# A minibinder for a pyrroline-5-carboxylate reductase domain

The target was a pyrroline-5-carboxylate reductase catalytic N-terminal domain-containing protein from the Terrabacteria group.

Target: MKIASIGSGNMGGTLGSVWAAHGHQVMFGSRDPQSDKLRSLLQAAGMNAQAGTVQDAIAFGEVILLAVLPTEVERVLEEAGDLNNKILINCTNRYDGKSADMEVLRLAQNARVVRAFNTLPWEVLANPQFGSSNATSFMSGDDSEAKDVVAQLSRDIGLDPVDVGGSANMEKIEAAMGTLWGILSPKYGRDYSMRILRRETDK

Starting binder, 81 residues: SFSDRKYKAELVERDDGYYLKLTVELKSSDKFDADSLEALAEEIAEGADLYRGGSGLDVELTEPPETEKGKNLVLFLKVDY

Predicted starting complex, target first:
Amino acid sequence: MKIASIGSGNMGGTLGSVWAAHGHQVMFGSRDPQSDKLRSLLQAAGMNAQAGTVQDAIAFGEVILLAVLPTEVERVLEEAGDLNNKILINCTNRYDGKSADMEVLRLAQNARVVRAFNTLPWEVLANPQFGSSNATSFMSGDDSEAKDVVAQLSRDIGLDPVDVGGSANMEKIEAAMGTLWGILSPKYGRDYSMRILRRETDK
Amino acid sequence: SFSDRKYKAELVERDDGYYLKLTVELKSSDKFDADSLEALAEEIAEGADLYRGGSGLDVELTEPPETEKGKNLVLFLKVDY
């Protein structure tokens, strides 16, 4: 699949690189596609990764990852304009108490928005296997077909995708994860995760 | 611990990049001498970096904390994202 990664920092760089390593074609969209940082990222990500402007990446991608700092979200979405009914994966977070999910839903133009990867650190996204178990990645959105695509992209990199329904439920998940991180991270560092264990039933 | 404190967080842009500004409510049980406040700021910054891992931010305390109205401790954490 052709994937645009708008943002090449910890989240966008990691997700884009891991998708490229699993055979997806990835273009990183950047304000400075010739930077030394992005050149190093492309060298590490291998032959399936390339760089361009933000507009180049949007035109290239069948799916678009939004992985910029929250201060850049409005500017990036305004410059992007009409997203041609493409899937937009929002992995951004805000730290000022406002909803990152609702911001992107309001600002994105003609996009099928899925919120995903916002509940995992980039270290876990890079290496989601913990012995015989793999990390759960929660996702939300109103477009069930878009969520099926993002679920497959999650499985492709070794995650356990879990659909939590809509934005209100994701907000509750984020609060619960934040509480768990606050209690557990002083003990375990950043390189731990959680798995939703399910008994096998009719599936 | 950091999770036990009321705080506000805001990303701010400076000439040398982005910072996470944390405004953390001080407790009456805290010690307010400079050395104790710096130790507290280091503890808060470590907790913020661990807590913020899910956001893709790496943060580091690179400057001394400030106090605000004797009620708040203000940290500027350098962001790597």
């Amino acid at each position: 699949m052709k994937i645009a990664s708008i943002g090449s920092g910890n989240m966008g760089g990691t997700l884009g690189s891991v998708w490229a390593a699993h055979g997806h074609q990835v273009m990183f969209g950047s304000r400075d596609p010739q930077s030394d940082k992005l050149r190093s990222l492309l060298q590490a990500a291998g032959m399936n990764a390339q760089a361009g402007t933000v507009q180049d990446a949007i035109a290239f991608g069948e799916v678009i990852l939004l992985a910029v700092l929250p201060t850049e979200v409005e500017r990036v979405l305004e410059e992007a304009g009409d997203l041609n009914n493409k899937i937009l994966i929002n992995c951004t977070n805000r730290y000022d108490g406002k909803s990152a999910d609702m911001e992107v839903l309001r600002l994105a133009q003609n996009a099928r928005v899925v919120r995903a990867f916002n509940t995992l650190p980039w270290e876990v996204l890079a290496n989601p296997q913990f012995g015989s178990s793999n990390a759960t990645s929660f996702m939300s959105g109103d477009d069930s077909e878009a969520k099926d695509v993002v679920a497959q992209l999650s499985r492709d990199i070794g995650l356990d995708p879990v659909d939590v329904g809509g934005s209100a439920n994701m907000e509750k998940i984020e609060a619960a994860m934040g509480t768990l991180w606050g209690i557990l991270s002083p003990k375990y560092g950043r390189d731990y995760s959680m798995r939703i264990l399910r008994r096998e039933t009719d599936k | 611990s950091f999770s036990d404190r009321k705080y506000k967080a805001e990303l701010v842009e400076r000439d040398d990049g982005y910072y996470l500004k944390l405004t953390v409510e001080l407790k009456s049980s805290d010690k307010f001498d400079a050395d104790s406040l710096e130790a507290l700021a280091e503890e808060i910054a470590e907790g913020a970096d661990l807590y913020r891992g899910g956001s893709g931010l790496d943060v580091e305390l690179t400057e001394p904390p400030e106090t605000e109205k004797g009620k708040n401790l203000v940290l500027f954490l350098k962001v790597d994202y």

The site combined target loops carrying Y95, T119 to P121, and R190 with helical segments carrying N10, M11, E72, W122 and W181. The binder met it with a helix, several strands and their loops.

All structures and binding outcomes here were computed, not measured. Each variant was made from the template, the best design up to that point.

## L20M/L50N/G54M

In the binder, L20 on strand 2 touched target Y95. On the helix, L50 lay against target S185 and G189, while G54 only grazed the surface around T119 and W181.

Once L20M/L50N/G54M was in the sequence, predicted affinity was higher, and this variant became the template. M20 kept the Y95 contact, N50 kept S185, and M54 reached target T119, L120 and W181. Filling that largely nonpolar space probably helped, although no mutation was tested alone.

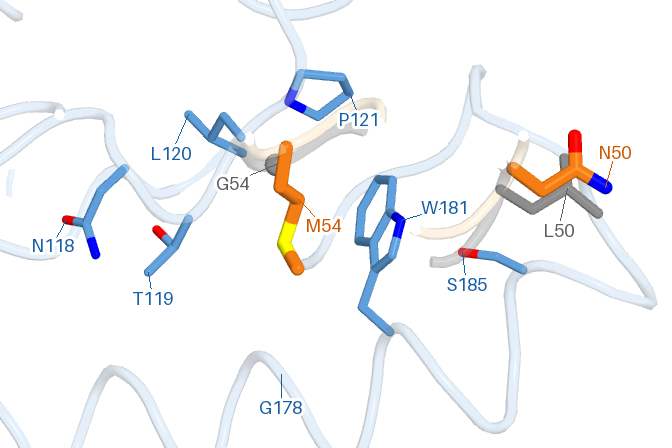
G54M and L50N near target T119, L120, W181 and S185, with old side chains gray, new ones orange and target residues blue. In every panel, a dashed line is a polar contact in that particular model; a bond that most other predictions lack is treated as absent in the text.

## Y51S/M54G/Y81N

Binder Y51, on the helix, and M54 both touched target W181, with M54 also meeting T119 and L120. The binder's terminal Y81 touched target L69 and made a backbone hydrogen bond to K37.

Built from the template, this variant was predicted to be a much weaker binder. It had no reliable pose, plausibly because so much packing surface was removed at once.

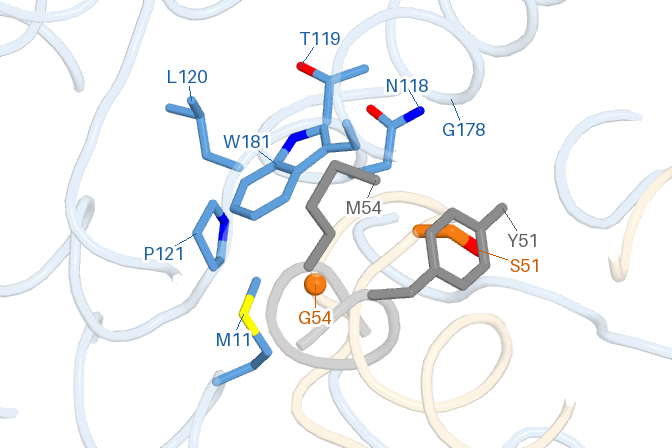
M54G and Y51S near target T119, L120, G178 and W181.

## L57P

Binder loop residue L57 rested on target Y95, and its backbone hydrogen-bonded to R190.

Within the binder, L57P greatly decreased predicted affinity, and no convincing complex emerged. Proline restricts the backbone and lacks an amide hydrogen, so it may have distorted the loop as well as removing leucine's packing.

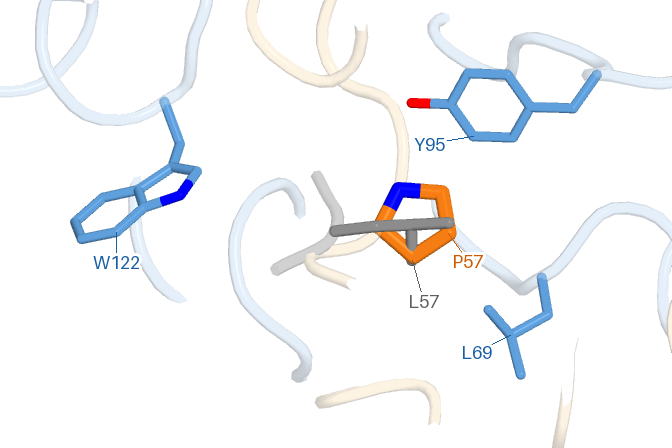
L57P near target L69, Y95 and W122.

## Y18E/G56A/L57V

Binder Y18, on strand 2, touched target L69 and hydrogen-bonded to E72. In the binder's loop, G56 made a backbone hydrogen bond to target N10, and L57 contacted Y95 and R190.

With these mutations in place, expected affinity was far lower, and the binder could not be placed reliably. Glutamate may have repelled target E72, or the loop may have needed glycine's flexibility.

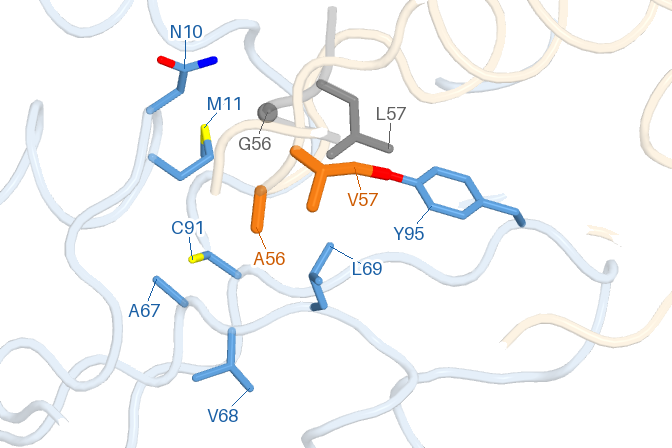
L57V and G56A near target N10, M11, L69 and Y95.

## N50L/M54S/G56I

Binder N50 touched target S185, M54 lay against T119, L120 and W181, and G56 bonded through its backbone to N10.

This variant was modelled as a far weaker binder than the template, with no dependable pose. Leucine at 50 had been accommodated in the starting design, so lost methionine packing and crowding at 56 were the likelier causes.

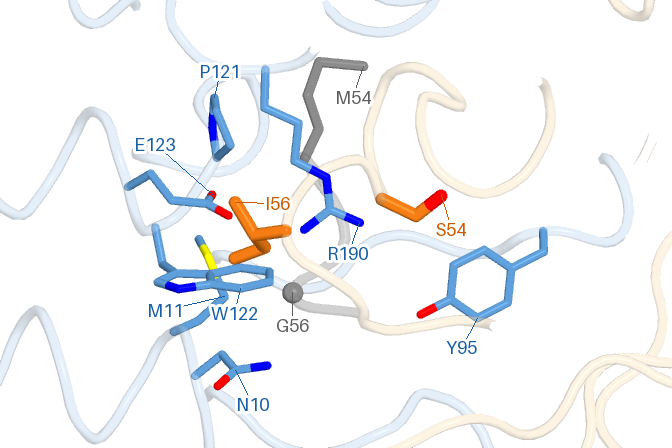
M54S and G56I laid onto the template's pose, near target N10, M11, Y95 and P121.

## M20R/R52Q/L57F

Binder M20, helix residue R52 and L57 all touched target Y95, and the L57 backbone also bonded to R190.

Together the changes decreased predicted affinity and left the pose uncertain. A charge at 20 or a bulky ring at 57 might have disturbed the packing around Y95.

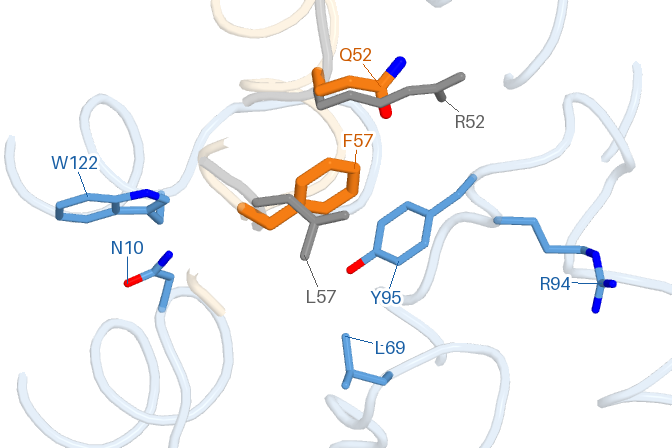
L57F and R52Q near target L69, R94, Y95 and W122.

## D49Q/R52Y/L57A

Binder helix residue D49 held target R190 through a salt bridge and a backbone hydrogen bond, while R52 and L57 leaned on target Y95.

Once these mutations were present, computed affinity was lower, and no trustworthy pose was found. Glutamine cannot form a salt bridge and alanine offers little packing surface, so either could have contributed.

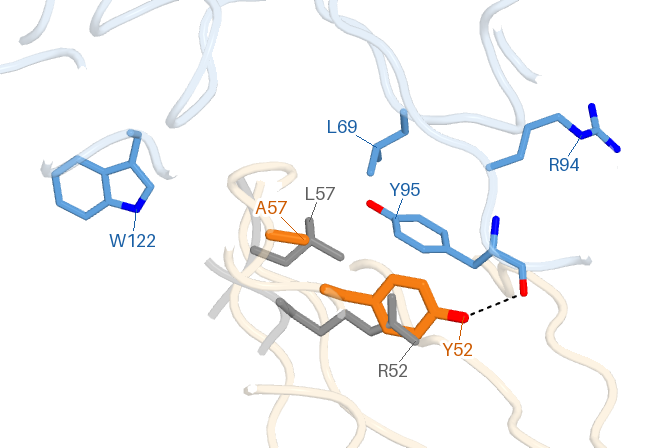
R52Y and L57A near target L69, R94, Y95 and W122.

## L57I

Binder L57, which contacted target Y95 and R190, was exchanged for its isomer.

The variant was predicted to be neither clearly stronger nor weaker, so the template kept leucine. I57 still touched Y95 but lacked the backbone bond to R190, suggesting that aliphatic packing mattered more here than that bond.

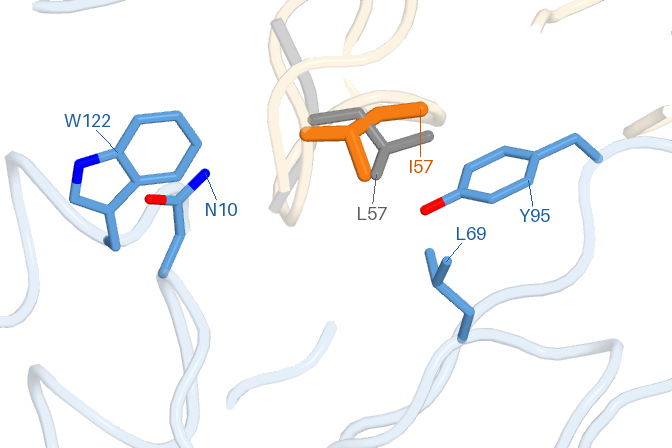
L57I near target N10, L69, Y95 and W122.

## A9E/M20G/Y51R

Binder A9, on strand 1, and M20 touched target Y95, while Y51 touched target W181.

The combined change sharply decreased expected affinity, leaving no credible pose. Placing charges at two packing sites while removing a neighboring side chain probably weakened both aromatic patches, though the effects could not be separated.

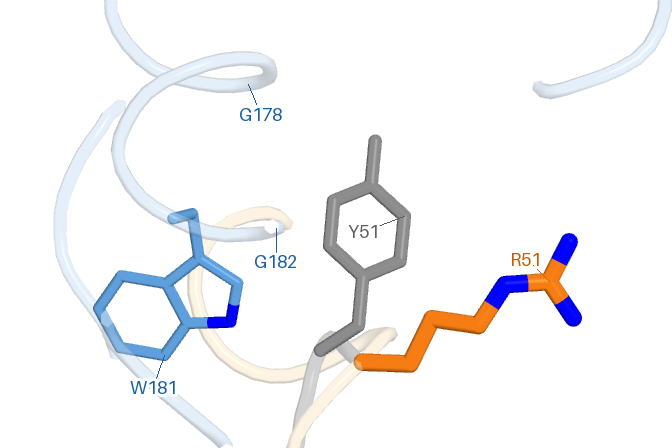
Y51R near target G178, W181 and G182.

## R52F/G53W/S55T

On the binder helix, R52 and S55 touched target Y95, while G53 only brushed P121 and R190.

With R52F/G53W/S55T in the sequence, predicted affinity was much higher, and this became the template. F52 stayed against Y95, and W53 spread over target P121, W122, E123 and R190. T55 touched target N93, Y95 and W181 and hydrogen-bonded to Y95. Elsewhere, binder Y81 gained contacts with target N10 and M11, while D49 lost its backbone bond to R190. Better packing was a plausible cause, but this comparison could not assign it to one mutation.

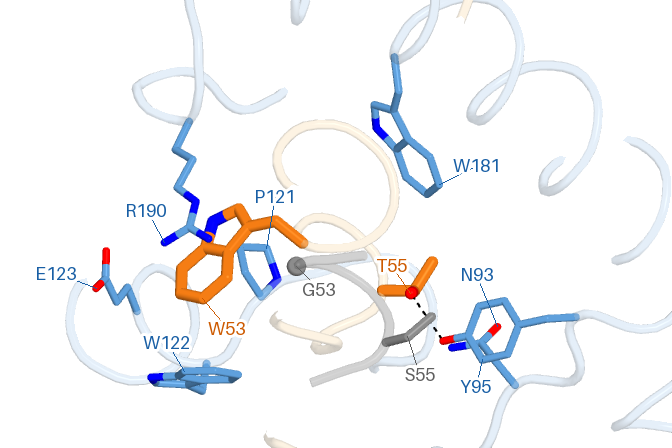
S55T and G53W near target N93, Y95, P121, W122 and R190.

## S3Q/M54I/Y81S

Binder loop residue S3 touched and hydrogen-bonded to target G182. M54 now met target W181, R190 and Y192, with a backbone bond to L120. Y81 covered target M11 and A67 to L69, with a backbone bond to N10.

Built from the new template, this variant was the weaker predicted binder. Q3 scarcely reached the target, I54 touched M177 and W181, and S81 packed only against L69. Binder Y51 and T55 also lost W181. The backbone bonds at 54 and 81 survived, pointing toward poorer side-chain fit.

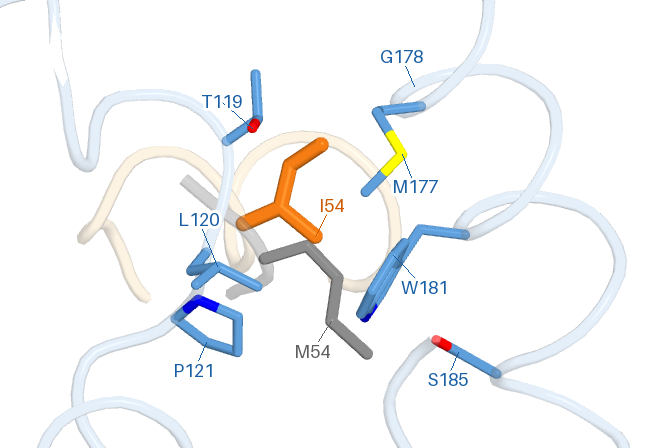
M54I near target L120, M177 and W181.

## Y51T

Binder Y51 lay across target G178, W181 and G182.

This single change greatly decreased modelled affinity. T51 made no stable contact, binder S3 lost target G182, and M54 lost Y192. Glycines leave a flat patch on a helix, which a tyrosine ring can cover and threonine was probably too short to reach.

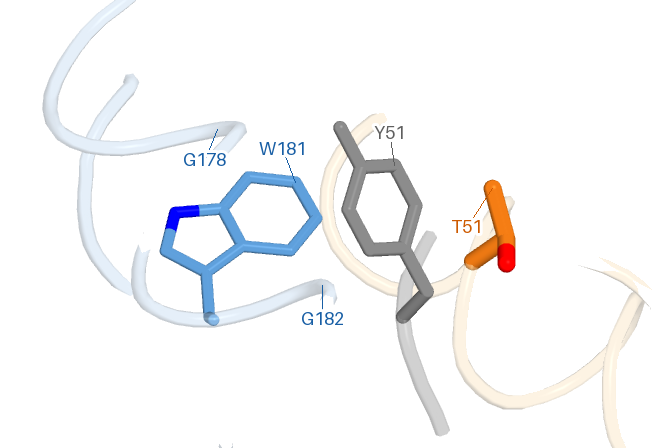
Y51T near target G178, W181 and G182.

## Y18F/L57F/Y81Q

Binder Y18 touched target L69 and T71 and hydrogen-bonded to T71 and E72. L57 met target Y95, and Y81 contacted N10, M11 and A67 to L69.

Once all three were mutated, predicted affinity was far lower, and the pose was unresolved. Possible causes included the missing hydroxyl at 18, crowding at 57 and lost aromatic packing at 81.

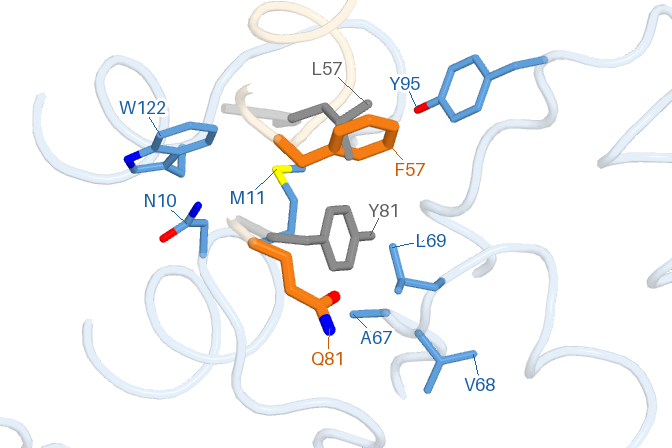
Y81Q and L57F near target M11, A67, V68, L69 and Y95.

## F52M

Binder F52 rested against target Y95.

The F52M variant was expected to bind about as well as the template, which retained phenylalanine. M52 also touched Y95, and contacts elsewhere were both gained and lost. A nonpolar side chain apparently sufficed without an aromatic ring.

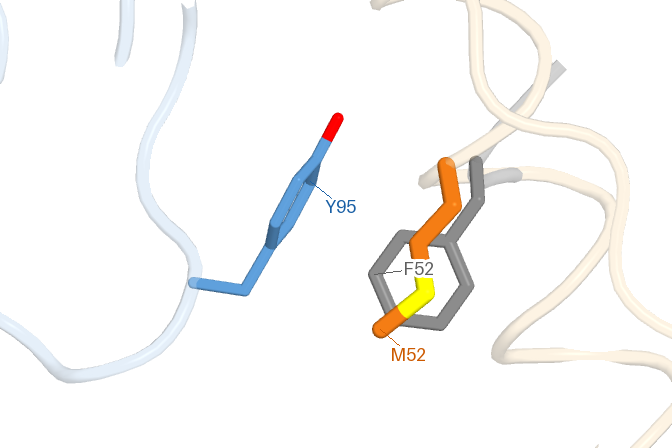
F52M beside target Y95.

## W53G

Binder W53 covered target P121, W122, E123 and R190.

Within the binder, W53G increased predicted affinity, and the variant became the template. G53 made little contact, but binder D49 regained its backbone bond to R190 and M54 gained target T119 and M177, while a few other contacts were lost. Tryptophan may have hindered the seating of the helix despite its broad contacts. The earlier predicted gain therefore appeared to come from R52F, S55T or both.

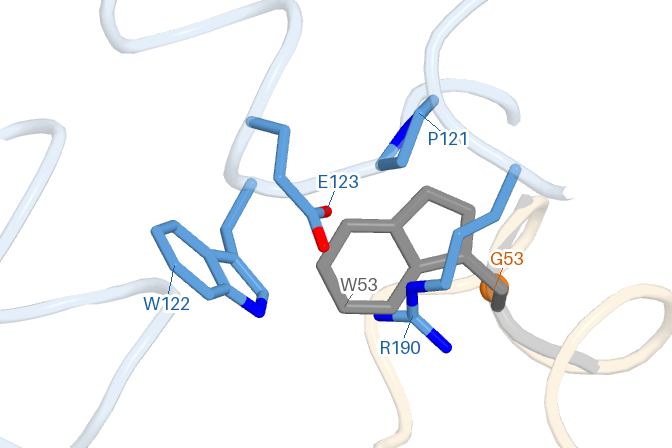
W53G near target P121, W122, E123 and R190.

## What the target wants from a binder

The best design carried L20M/L50N/R52F/G54M/S55T relative to the start. It was predicted to bind far better, with a confidently modelled interface.

Final binder: SFSDRKYKAELVERDDGYYMKLTVELKSSDKFDADSLEALAEEIAEGADNYFGMTGLDVELTEPPETEKGKNLVLFLKVDY

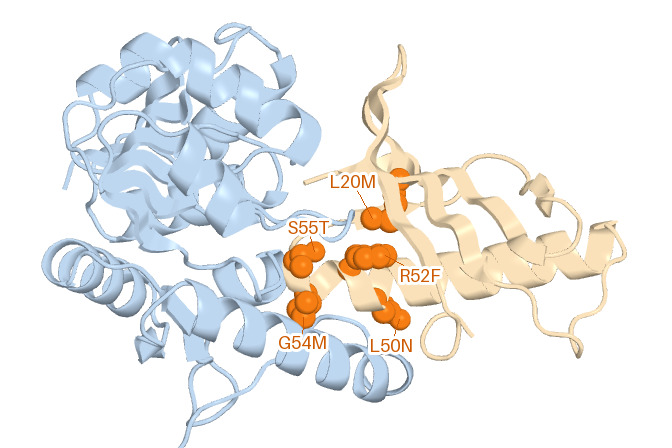
The whole final complex, with the target pale blue, the binder pale orange and side chains differing from the start as orange spheres.

The predictions favored packing around two target aromatics. Near W181, they favored a broad ring at binder position 51, with tyrosine far ahead of threonine. Methionine at 54 suited the adjoining space, although it was only changed alongside other residues. Around target Y95, they favored phenylalanine or methionine at 52 and leucine or isoleucine at 57, accompanied by binder M20 and T55.

With evidence only from combined mutations, the predictions also favored keeping binder Y18 beside target L69 and E72, acidic D49 opposite R190, Y81 over M11 and A67 to L69, and glycine at 56.

They disfavored a short side chain at 51, proline at 57, and tryptophan in place of glycine at 53. Variants that put new charges at packing positions also fared poorly, though always in combination with other changes.